A binder for this site on hub1, a eukaryotic ubiquitin-like modifier, faced a problem of mixed chemistry. Nonpolar side chains from a helix and a strand lay beside acidic residues and exposed backbone, and covering the oily surface risked stripping water from its polar neighbours.

The target sequence was: MIEVLCNDRLGKKVRVKCMPDDTVGDFKKLVAAQTGTDPRRIVLKKWHSVFKDNITLADYEIHDGMSLEMYYS

The starting binder, a nanobody, was: EVQLLESGGGLVQPGGSLRLSCAASGFPISEKSISWVRQAPGKGPEWVSGISSSLGTTYYADSVKGRFTISRDNSKNTLYLQMNSLRAEDTAVYYCAKVAEFTGRWLFLYRGQGTLVTVSS

All structures and binding outcomes here were computed, not measured. Numbering ran sequentially along each chain, and each trial mutated the current lead, the best binder up to that point.

The first trial, Ser33Phe in CDR1, had a strongly negative predicted binding outlook. The serine had rested against target Met19 and Asp21 and hydrogen-bonded to the Asp21 backbone. With phenylalanine, the binder could not be placed reliably, probably because a ring was too large for this close, partly polar spot.

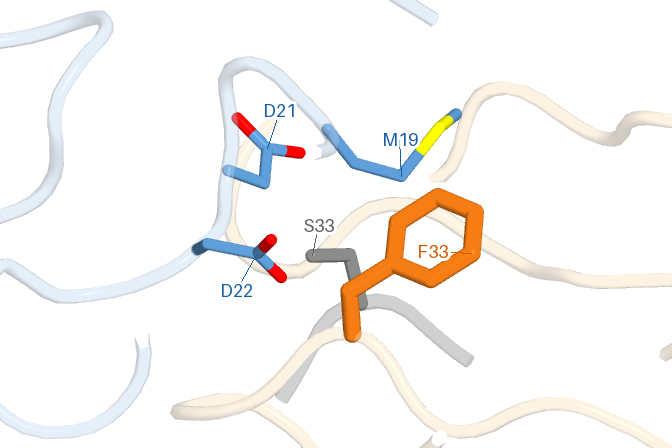
Ser33Phe is shown with the old side chain in gray, the new one in orange, and target Met19, Asp21 and Asp22 in blue. Here and below, any dashes link polar atoms that lie close in one sampled model; the text follows the consensus of the predictions, so the two can differ.

Relative to the current lead, Phe102Glu+Tyr110Arg made the modelled interaction far weaker. In CDR3, Phe102 had covered target Val14, Val16, Leu30, Val31 and Gln34, whereas Tyr110 only grazed target Asp26 and Lys29. No dependable complex emerged. Burying a charge in a mostly nonpolar patch was a plausible cause, though neither mutation was tested alone.

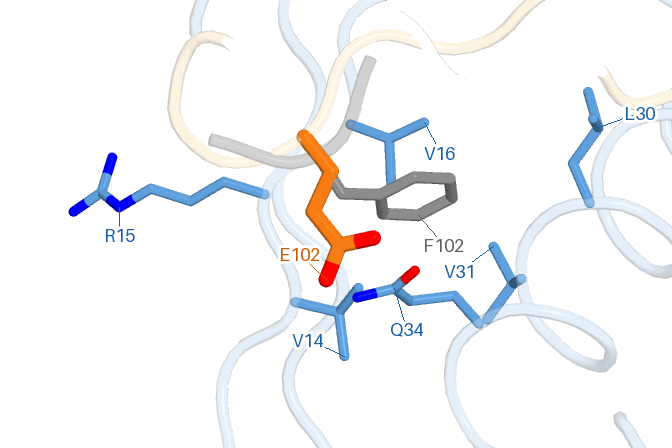
Phe102Glu is shown with target Val14, Val16, Leu30, Val31 and Gln34.

Swapped into the current lead, Ala100Met+Glu101Met impaired predicted binding. Binder Ala100 had touched target Leu30, and its CDR3 neighbour Glu101 had paired backbones with target Lys17. The variant's placement was uncertain, so crowding at position 100 and the loss of charge at 101 both remained possible explanations.

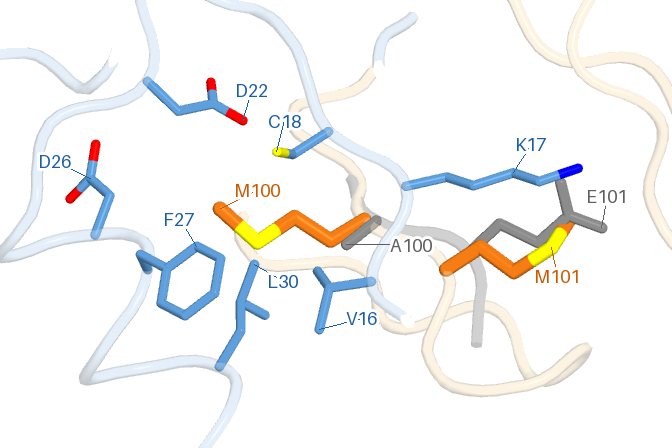
Ala100Met+Glu101Met is shown with target Val16, Lys17, Asp26 and Leu30.

Carrying Leu55Phe in CDR2, the binder was expected to bind much like the current lead, which was retained. Leucine had made no consistent contact, and phenylalanine merely brushed target Asp21. Binder Ser33 and Ser52 lost their hydrogen bonds to that aspartate at little apparent net cost.

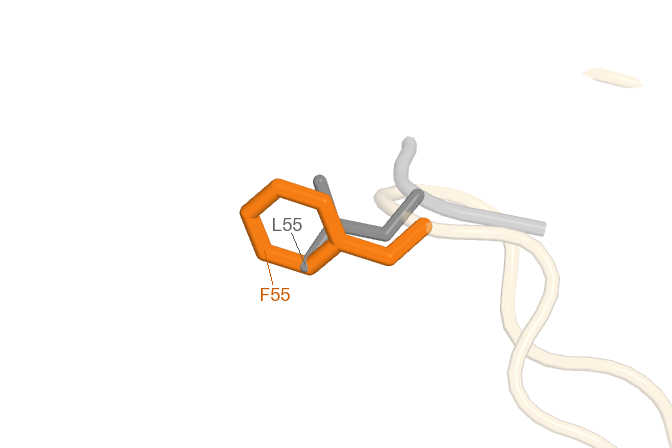
Leu55Phe is shown with no target residue near enough to draw.

After Ser52Tyr, the predicted affinity was far lower. This CDR2 serine had sat against target Asp21 and hydrogen-bonded to it, while the mutant found no convincing fit. Tyrosine also has a hydroxyl, but carries it on a long, rigid ring that probably lacked room here.

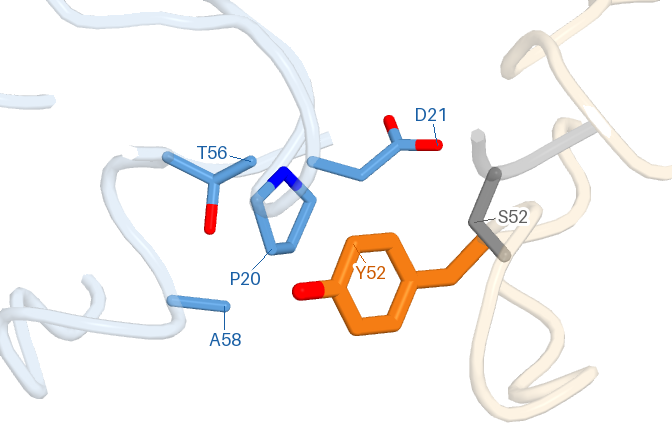
Ser52Tyr is shown with target Pro20, Asp21, Thr56 and Ala58.

Summed up briefly, the prediction for Ser33Gly+Ser52Thr was much worse. Both serines had engaged target Asp21, and without them the binding geometry was unresolved. Glycine removed a hydroxyl and threonine added a branch, either of which might have upset a close fit.

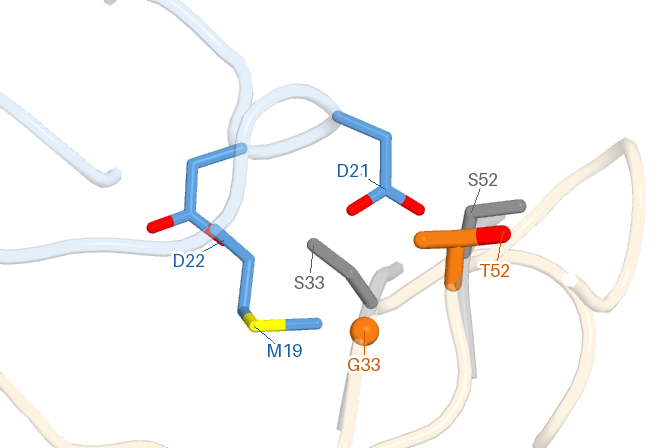
Ser33Gly+Ser52Thr is shown with target Met19, Asp21 and Asp22.

For Leu107Val in CDR3, the computed binding outlook was strongly positive, and this variant became the current lead. Leucine had contacted Leu30 and Ala33 on the target helix, whereas valine met Leu30 and Gln34. Binder Lys98 also gained contact with target Asp26 and Leu30, although binder Ser52 lost its hydrogen bond to target Asp21. The shorter side chain may have let CDR3 settle more snugly against the helix.

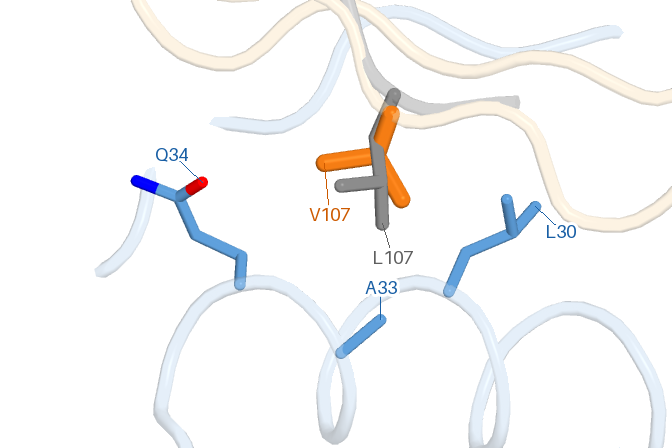
Leu107Val is shown with target Leu30, Ala33 and Gln34.

Compared with this new lead, Lys32Arg+Phe102Tyr made the predicted interaction far weaker. Lys32 in CDR1 had formed a salt bridge with target Asp26, and binder Phe102 had occupied the nonpolar patch. Both mutations looked conservative, yet they yielded no trustworthy arrangement. Arginine's broader tip or tyrosine's added hydroxyl could have been responsible.

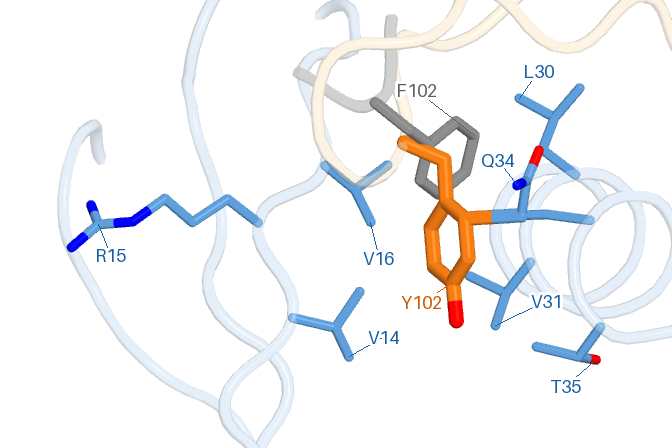
Phe102Tyr is shown with target Val14, Val16, Leu30, Val31 and Gln34.

Introduced into the current lead, Ser53Arg reduced modelled binding. This CDR2 serine had hydrogen-bonded to target Asp21 through both backbone and side chain. Arginine kept the backbone bond and leaned on the aspartate without forming a salt bridge, while binder Lys98 and Leu109 lost packing against target Asp26. An opposite charge nearby was apparently no substitute for a well-placed hydroxyl.

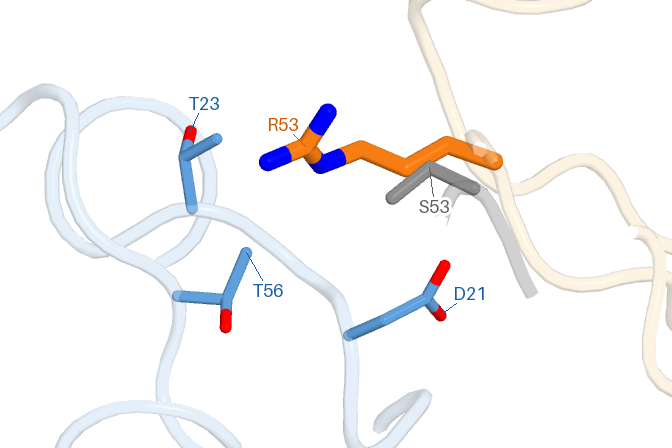
Ser53Arg is shown with target Asp21, Thr23 and Thr56.

With Lys32Phe+Leu55Val, the binder was predicted to bind worse than the current lead. Neither new residue held a lasting contact, so the salt bridge to target Asp26 and a light touch on target Asp21 disappeared. Binder Ser53 also lost its hydrogen bonds to that Asp21, and binder Lys98 came away from target Leu30. The lost polar bonds probably mattered, though each mutation's share was unknown.

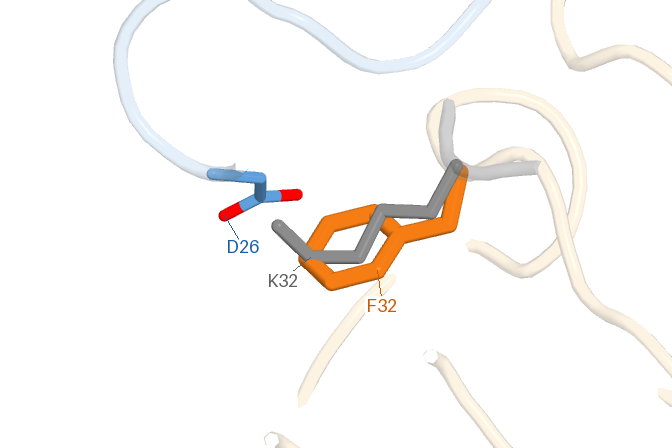
Lys32Phe is shown with target Asp26.

After Ser33Tyr, the computed affinity fell sharply. Serine's contacts with target Met19 and Asp21 gave way to an ill-defined complex, as they had with phenylalanine. A hydroxyl on the ring brought no rescue, which pointed to size as the difficulty.

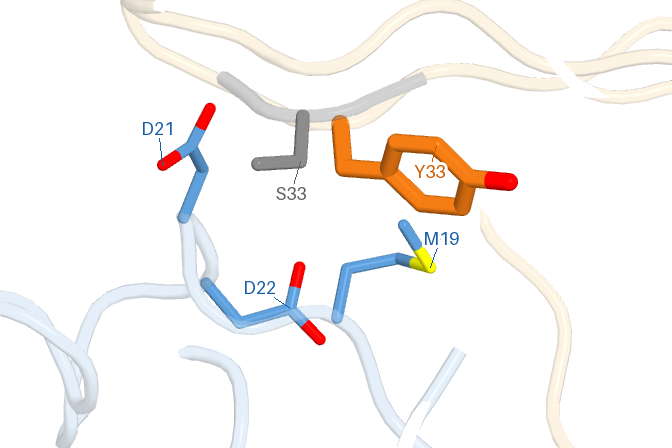
Ser33Tyr is shown with target Met19, Asp21 and Asp22.

The short verdict on Ala100Lys was far worse predicted binding. Alanine's methyl group had nestled against target Leu30, and the lysine variant could not be positioned with confidence. A long, charged side chain probably suited this spot poorly, and the earlier trial containing Ala100Met was also consistent with limited space.

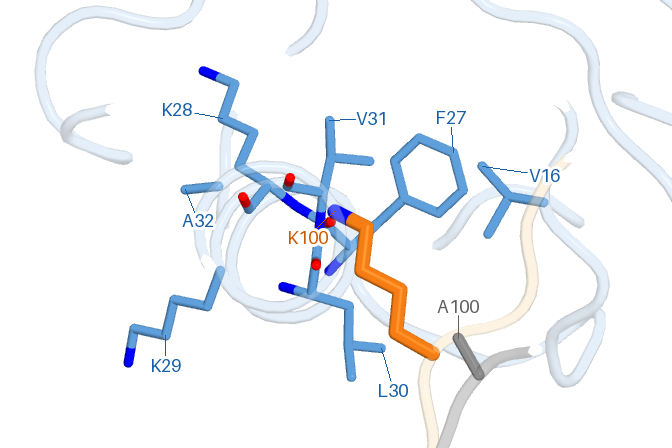
Ala100Lys is shown with target Val16, Phe27, Leu30 and Val31.

Phe102Ile+Thr103Ser had a positive predicted binding outlook, and both mutations joined Leu107Val in the current lead. Isoleucine gave up target Val14 but kept Val16, Leu30, Val31 and Gln34. Where threonine had only skimmed target Arg15, serine formed a backbone-to-backbone hydrogen bond. Binder Glu101 gained a salt bridge with target Lys17, while binder Lys98 lost packing against target Asp26. Together, the smaller residues may have aligned CDR3 better with the target strand.

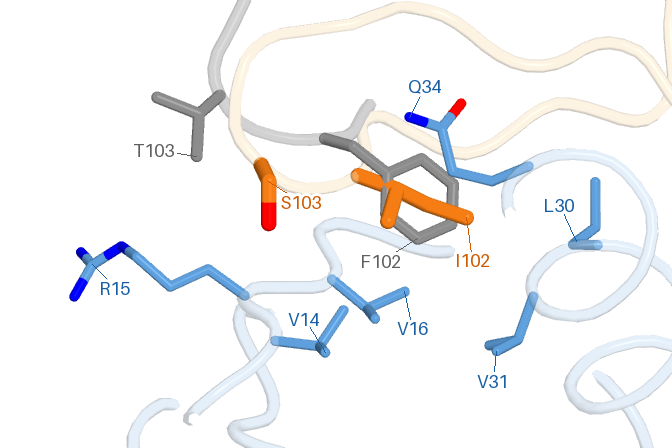
Phe102Ile+Thr103Ser is shown with target Val14, Arg15, Val16, Leu30, Val31 and Gln34.

Relative to the current lead, Tyr59Leu+Lys98Ser weakened the modelled interaction. In CDR2, leucine preserved tyrosine's contact with target Met19. In CDR3, lysine had bridged target Asp22 and Asp26 and lain against Leu30, whereas serine scarcely reached that leucine. Binder Ser33 also lost a hydrogen bond to target Asp22. New hydrogen bonds, from the binder's Ser54 backbone to target Asp21 and from binder Tyr110 to target Lys29, did not make up the deficit. The missing salt bridges were a likely but unisolated cause.

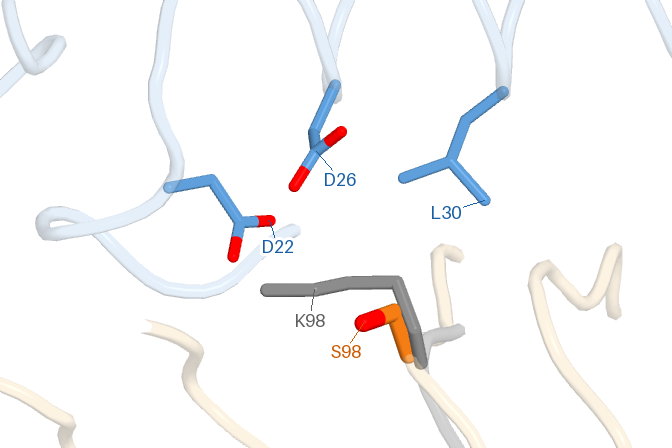
Lys98Ser is shown with target Asp22, Asp26 and Leu30.

Swapped into the current lead, Ile102Tyr severely impaired predicted binding. Tyrosine reached target Val14 and Thr35, and binder Ser103 added a hydrogen bond to the backbone of target Arg15. However, both Tyr102 and binder Lys98 lost touch with target Leu30. The longer, polar-tipped side chain seemed to trade central hydrophobic packing for less useful contacts at the edge.

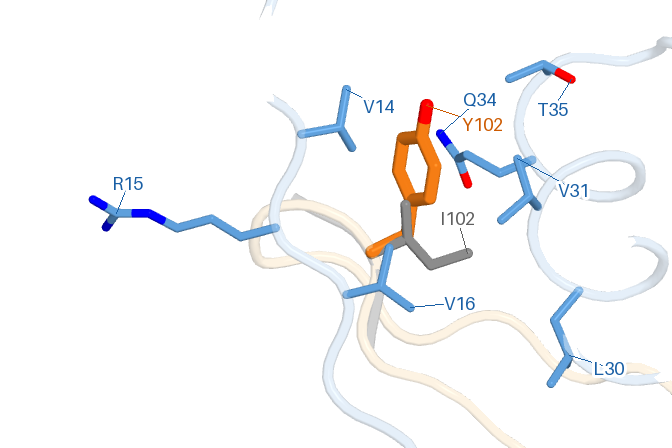
Ile102Tyr is shown with target Val14, Val16, Leu30, Val31, Gln34 and Thr35.

Carrying Lys98Phe+Ser103Trp, the binder was expected to bind far worse than the current lead. No reliable structure was obtained. Phenylalanine could not replace lysine's salt bridges to target Asp22 and Asp26, and tryptophan's bulk may have disturbed the backbone pairing with target Arg15, but the two effects could not be separated.

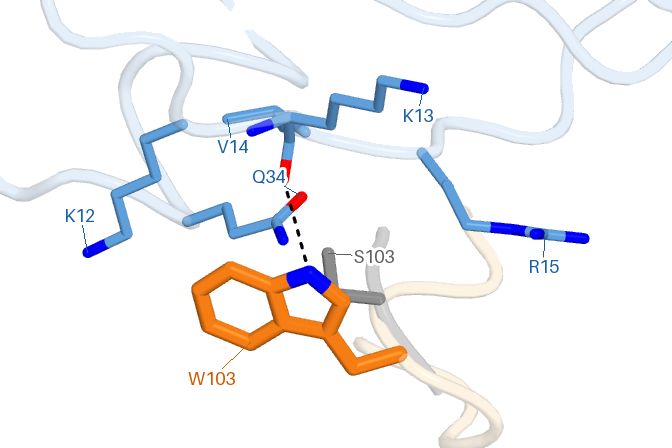
Ser103Trp is shown with target Lys13, Val14, Arg15 and Gln34.

The best design overall carried Phe102Ile+Thr103Ser+Leu107Val. It was predicted to bind far better than the starting nanobody, with moderate confidence in its modelled interface.

Its sequence was: EVQLLESGGGLVQPGGSLRLSCAASGFPISEKSISWVRQAPGKGPEWVSGISSSLGTTYYADSVKGRFTISRDNSKNTLYLQMNSLRAEDTAVYYCAKVAEISGRWVFLYRGQGTLVTVSS

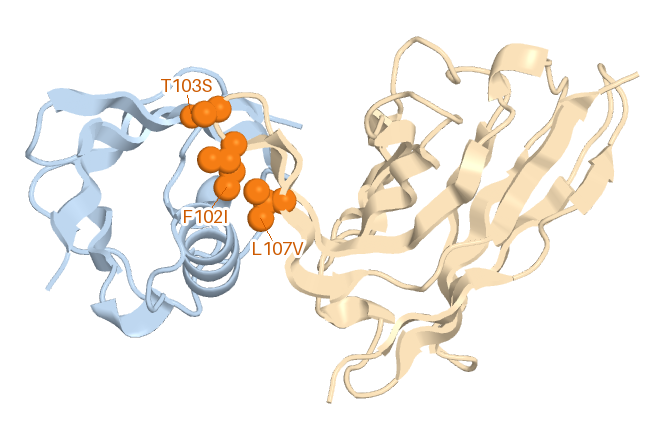
The final complex is shown with the target in pale blue, the binder in pale orange and the mutated side chains as orange spheres.

The predictions favored a binder that covered the target's nonpolar patch around Leu30 with modestly sized aliphatic side chains: Ala100, Ile102, Val107 and Leu109. Beside these, binder Glu101 and Ser103 paired backbones with target Lys17 and Arg15, with the glutamate adding a salt bridge. The target's acidic residues were best met by binder Lys32 and Lys98, for Asp26 and Asp22, and by small serines at binder positions 33, 52 and 53, near Asp21. Binder Trp47 and Trp106 covered target Met1, though neither was varied, and binder Tyr59 covered target Met19. The predictions argued against bulky replacements for those serines, a long, charged residue at 100 and tyrosine at 102. On the weaker evidence of paired mutations, they also discouraged placing a charge at 102 or giving up either lysine.